# An antibody Fv against an anti-sigma factor antagonist

The binder covers a largely helical surface of the anti-sigma factor antagonist. Hydrophobic side chains lie between an acidic edge, facing VH, and a basic edge, facing VL.

Target sequence: MEIEHRKDVKADIMTVKGRMDAITTAEFDKKIEEIIQQKGNTIIVDFSGLDYISSAGLRSILSASKKLKGKGGTIILTALKDVVRDVFEISGFSSILTIHESVEKALVEI

Starting Fv: VH: EVQLVESGGGLIQPGGSLRLSCVVSGFTVSSYAMSWIRQAPGKGLEWVSVIYKSGYTFYADSVKGRFTISRDSSQNTLYLQMNSLRAEDTAVYYCARVERAFHAWGQGTLVTVSS VL: DIQMTQSPSPLSASVGDRVTITCQASQDVDNSANWYQQKPGKAPKLLIHDASTLEAGVPSRFSGSGSGTDFTFTISSLQPEDIATYYCQQLFDFQFTFGGGTKVEIK

All structures and binding effects here come from computation, not measurement. Binder residues are labelled VH or VL and numbered sequentially along each chain. Each trial modifies the reference, the best design so far.

## Trial 1: VL D30Y + VL A33L

This pair is predicted to render the binder more potent than the starting design. VL D30 touches target L62 and I96 and forms a salt bridge with target K66. Tyrosine keeps only the L62 contact, and VL D28 also loses its bridge to K66.

An aromatic ring beside leucine may be worth more than exposed charge pairs, although VL 33, outside the interface, could contribute indirectly. Both mutations enter the reference.

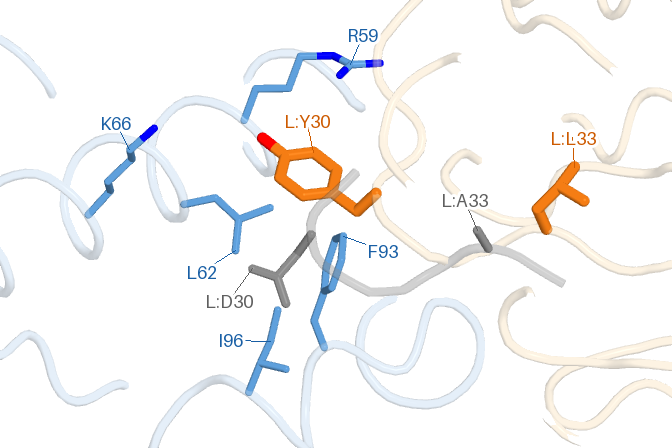
VL D30Y + VL A33L with target L62, K66 and I96, showing old side chains in gray, new ones in orange and target residues in blue. The close-ups each come from a single predicted structure, whose polar contacts are dashed; some don't hold up in repeat predictions, and the text doesn't count them.

## Trial 2: VL L33A + VL F94D

These mutations leave predicted binding about unchanged. VL F94 rests against target Y52, I53, S54 and V87, whereas aspartate instead hydrogen-bonds to target Y52. Restoring alanine at VL 33 adds no contact. Both positions seem tolerant, unless their effects cancel. The reference stays.

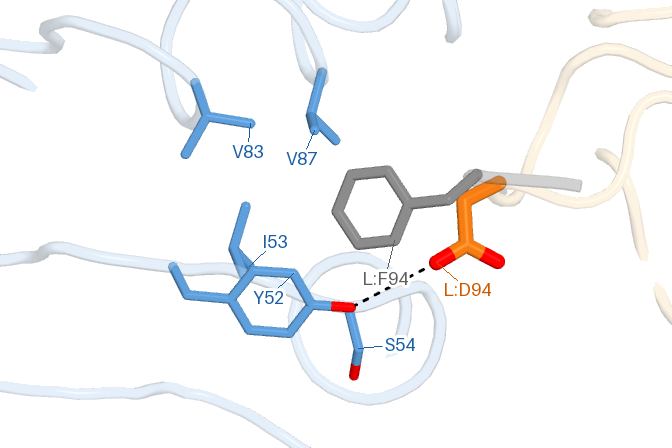
VL F94D beside target Y52, I53, S54 and V87.

## Trial 3: VL N31F

With VL N31F installed, the Fv is expected to be a superior binder. Asparagine has no stable partner on the target, but phenylalanine reaches target G92 and I96. The gain probably comes from burying more nonpolar surface, and it survives the loss of a backbone hydrogen bond from VL F92 to target S91. The mutation is carried forward.

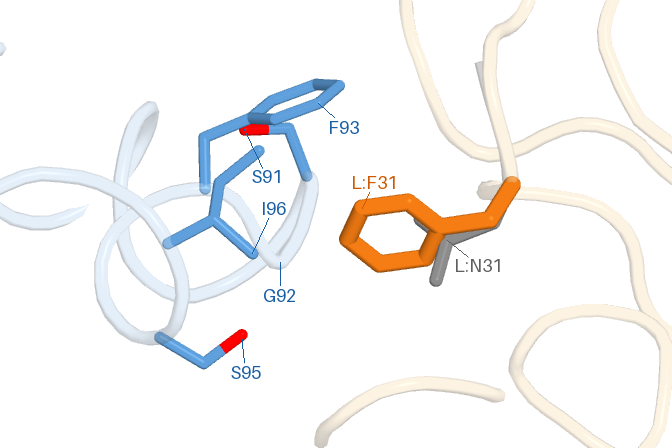
VL N31F near target G92, F93 and I96.

## Trial 4: VH F58L + VL F94L

The two leucines leave the modelled binder about as potent as the reference. VH 58 gives up its contact with target Y52, while VL 94 picks up that tyrosine, keeps target V87 and leaves target S54. One side chain may be compensating for the other. Neither mutation is kept.

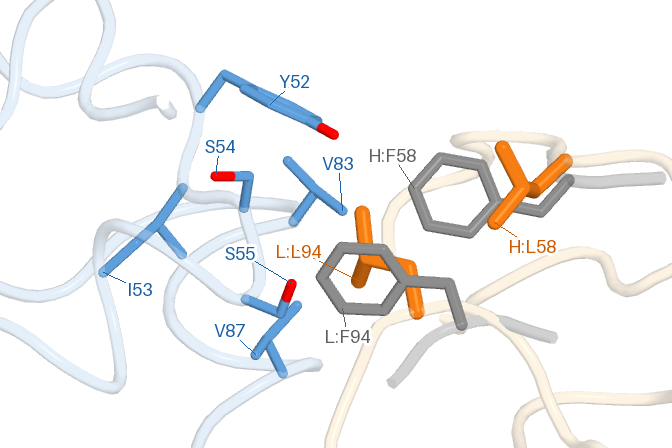
VH F58L + VL F94L around target Y52, S54 and V87.

## Trial 5: VH S54G + VL Y30R

This combination greatly weakens predicted binding. In the reference, VH S54 hydrogen-bonds to target D86 through both backbone and side chain, and VL Y30 lies against target L62 and F93.

The mutant cannot be placed reliably on the target, so its contacts are unknown. Removing the serine hydroxyl or putting a charge beside hydrophobic residues could each be costly. The reference is retained.

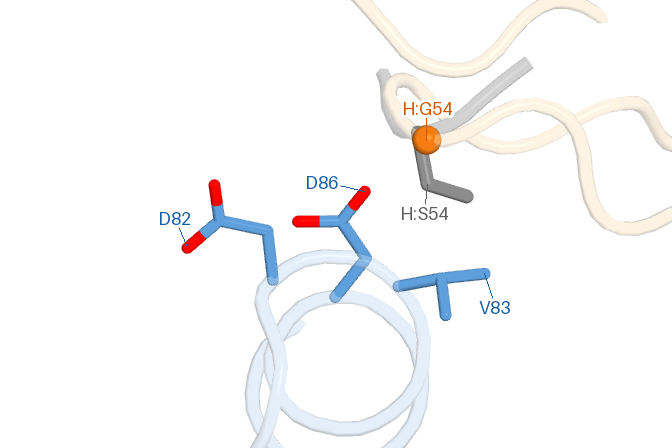
VH S54G with target D82, V83 and D86.

## Trial 6: VL F92H

With VL F92H, the Fv is predicted to be a far inferior binder. Phenylalanine nestles among target S55, L58, R59, L62 and F93. Histidine keeps only F93 of these, though its backbone hydrogen-bonds to target S91. VL D28 also loses its backbone bond to target R59. A smaller, more polar ring apparently fills this site poorly, and the mutation is dropped.

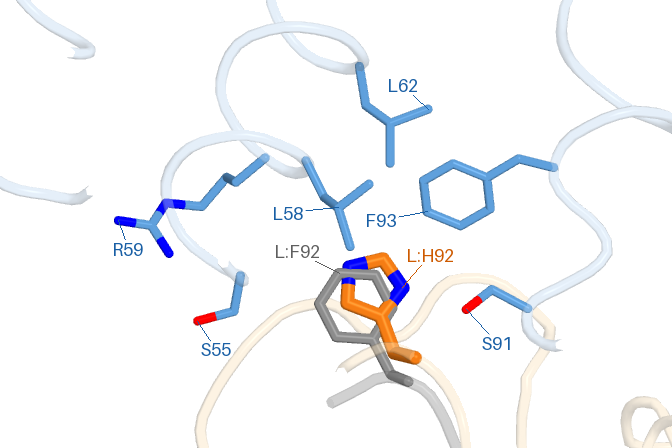
VL F92H among target L58, R59, L62, S91 and F93.

## Trial 7: VL F92I

VL F92I is expected to make the binder less potent than the reference. Isoleucine likewise retains target F93 while losing target S55, L58, R59 and L62. Together with the histidine result, this suggests that the site needs both hydrophobicity and the reach of a broad ring. VL F92 stays.

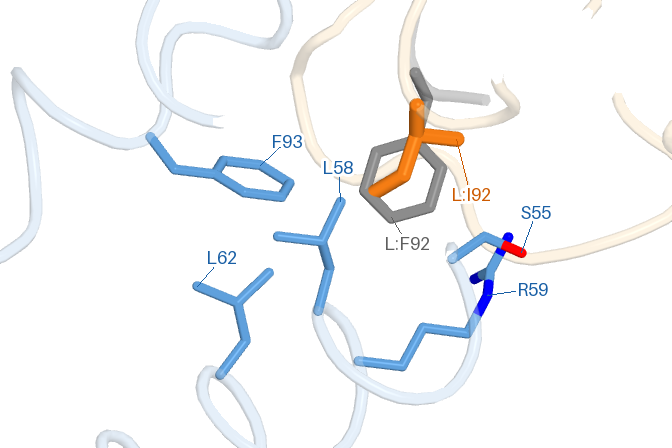
VL F92I among target S55, L58, R59, L62 and F93.

## Trial 8: VH S54T + VL S32G

These mutations sharply weaken computed binding. Threonine at VH 54 preserves the contact with target D82 and both hydrogen bonds to target D86. Glycine at VL 32 loses the serine's bond to the backbone of target S91 and supplies nothing in return.

That loss is a plausible cause, but added loop flexibility or threonine's extra methyl could also matter. The pair is discarded.

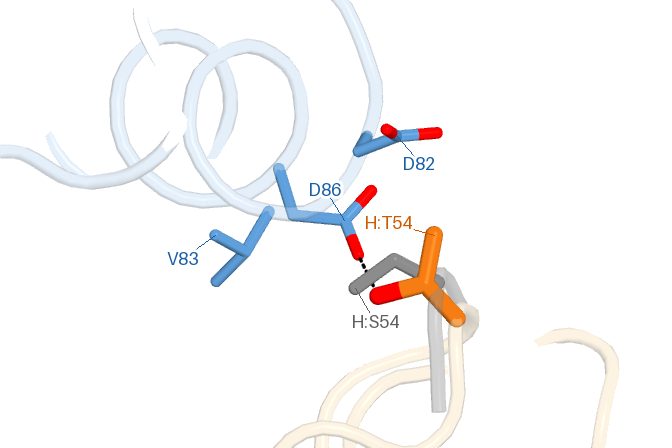
VH S54T beside target D82, V83 and D86.

## Trial 9: VL S32V + VL F94T

Carrying this pair, the Fv is modelled as a superior binder. Valine at VL 32 trades the hydrogen bond for packing against target S91 and F93. Threonine at VL 94 lets go of target S54 and V87, while neighbouring VL D93 gains a hydrogen bond to target S55.

Nonpolar packing may more than replace the serine's bond, though neither mutation is tested alone. Both join the reference.

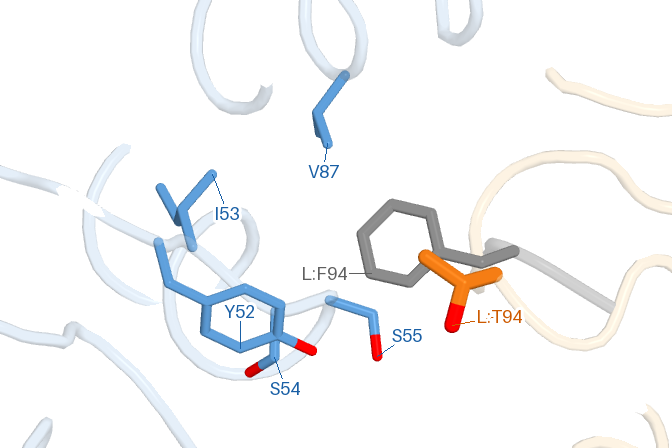
VL F94T near target S54, S55 and V87.

## Trial 10: VL D28P + VL Y30A

Together these are predicted to render the binder far less potent. Proline keeps the backbone bond to target R59, but alanine only grazes target L62 and no longer reaches target F93. Nearby, VL F31 loses target G92 and VL V32 loses target F93.

Removing the ring, constraining the backbone, or both may disturb packing along this loop. The reference stands.

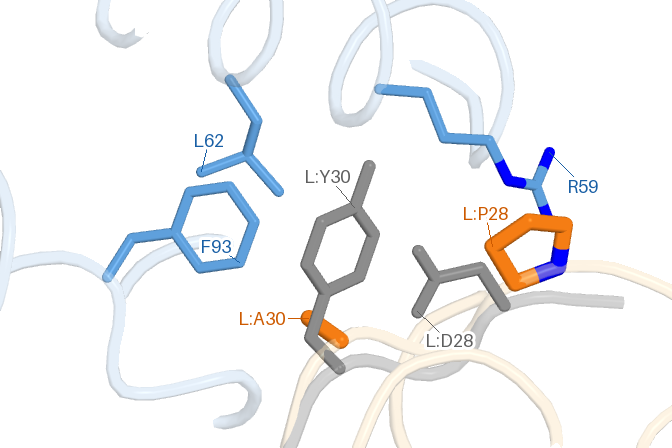
VL D28P + VL Y30A with target R59, L62 and F93.

## Trial 11: VH Y52E

VH Y52E greatly weakens modelled binding. Tyrosine spans target V83, D86 and I90. Glutamate loses both hydrophobic partners and brings a negative charge close to target D86. Lost packing and repulsion probably act together, and the reference keeps its tyrosine.

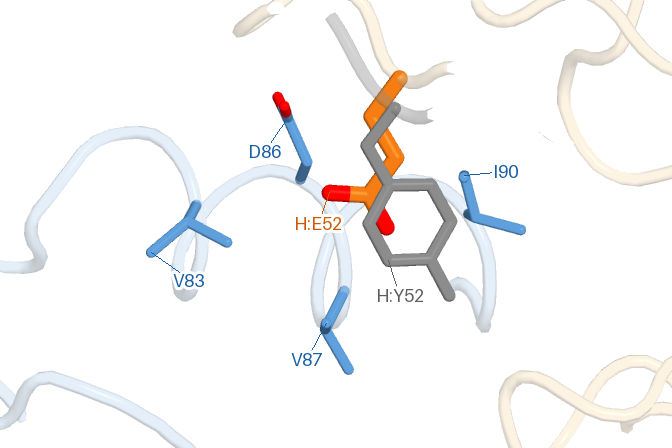
VH Y52E facing target V83, D86, V87 and I90.

## Trial 12: VL D28Q + VL D93N

With both amides in place, the Fv is expected to be an inferior binder. VL 28 still bonds to target R59 through its backbone. Asparagine at VL 93 loses the hydrogen bond to target S55 and scarcely meets that residue. This may explain the decline, as may removing negative charge near the basic edge. Neither mutation is adopted.

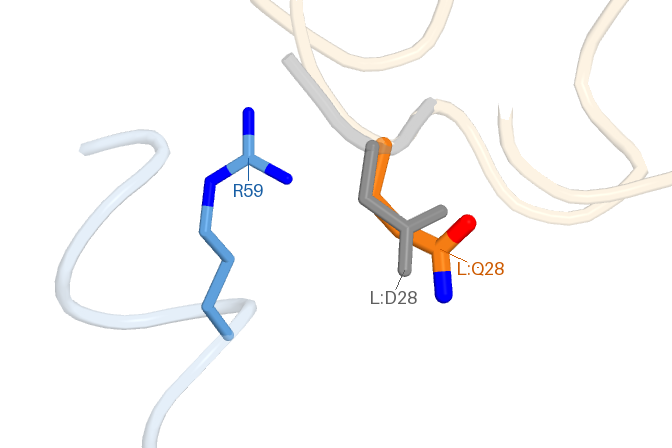
VL D28Q beside target R59.

## Trial 13: VH S54R + VH R100L

This pair is predicted to leave the binder far less potent than the reference. VH S54 normally bonds to target D86, and VH R100 touches target G92. No dependable arrangement emerges for the mutant, so contacts cannot explain the result. Arginine might seem suited to the acidic edge, but it may be too bulky for the serine's place. The pair is set aside.

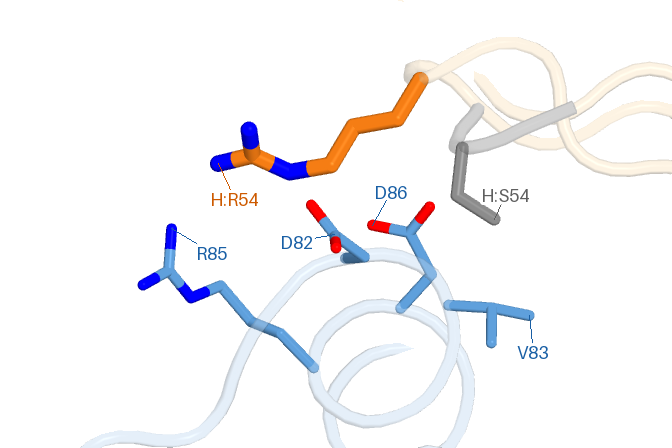
VH S54R with target D82, R85 and D86.

## Trial 14: VH Y56K + VH R100K

The two lysines weaken predicted binding. VH 56 keeps target V83 but loses target Y52, and VH 100 goes from resting on target G92 to merely brushing it and target I90. VL D93 also parts from target S55. Lysine may pack less well than the flat groups it replaces, though the cost cannot be assigned to either position. The reference is unchanged.

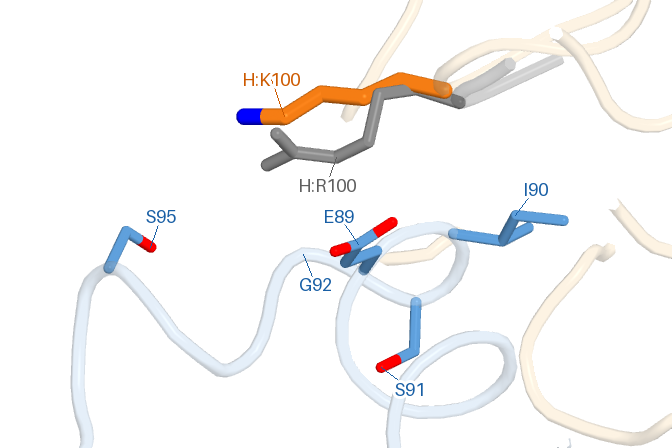
VH R100K near target I90 and G92.

## Trial 15: VL D28Q + VL F31H

With these mutations, the Fv is computed to be an inferior binder. The backbone bond from VL 28 to target R59 persists. Histidine at VL 31 keeps target F93 but loses target G92, and the bond between VL D93 and target S55 disappears.

A polar ring may suit this patch less well, but VL D28Q also appears in trial 12 and could contribute to both declines. Neither mutation is kept.

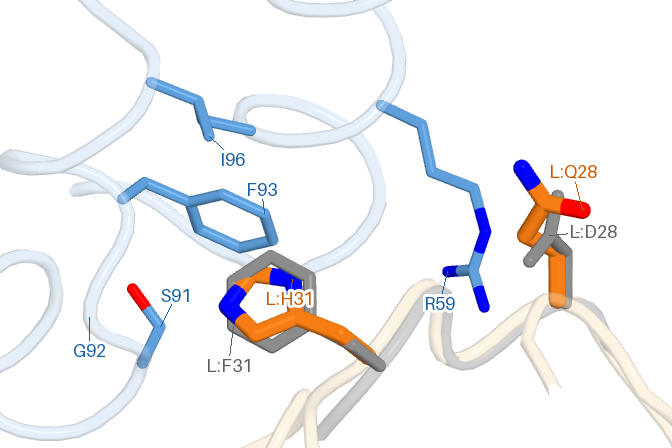
VL D28Q + VL F31H with target R59, G92 and F93.

## What this target wants from a binder

The best design is that of trial 9, carrying VL D30Y + VL N31F + VL S32V + VL A33L + VL F94T. It is predicted to bind far better than the start, with a confidently modelled interface.

Final Fv: VH: EVQLVESGGGLIQPGGSLRLSCVVSGFTVSSYAMSWIRQAPGKGLEWVSVIYKSGYTFYADSVKGRFTISRDSSQNTLYLQMNSLRAEDTAVYYCARVERAFHAWGQGTLVTVSS VL: DIQMTQSPSPLSASVGDRVTITCQASQDVYFVLNWYQQKPGKAPKLLIHDASTLEAGVPSRFSGSGSGTDFTFTISSLQPEDIATYYCQQLFDTQFTFGGGTKVEIK

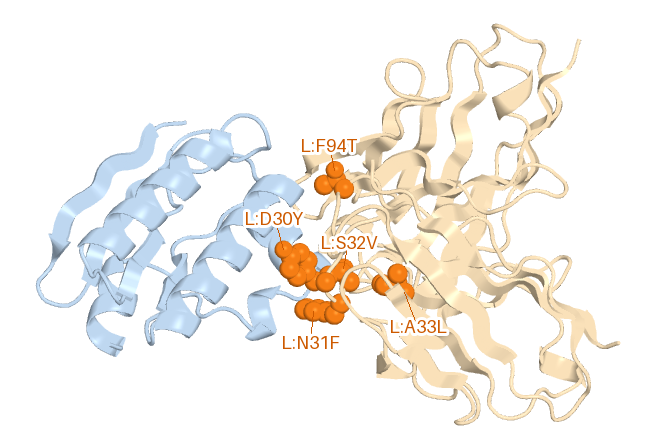
The final complex, with the target in pale blue, the binder in pale orange and side chains that differ from the start as orange spheres.

The predictions favor hydrophobic cover around target L62, G92 and F93, supplied by aromatic rings at VL 30 and VL 31 and valine at VL 32. Phenylalanine is preferred at VL 92, where it reaches target L58 and R59. Less certainly, they favor aspartate at VL 93 for bonding to target S55. VL 33 and VL 94 appear more permissive.

Across the interface, they favor VH Y52 over target V83, D86 and I90. Paired mutations also support keeping the small hydrogen-bond donor VH S54, the aromatic VH Y56 and VH R100. The salt bridge from VH K53 to target E89 remains but is untested.

The predictions argue against negative charge beside target D86, smaller or more polar replacements for the rings around target F93, and stripping side chains that make hydrogen bonds without supplying other contacts.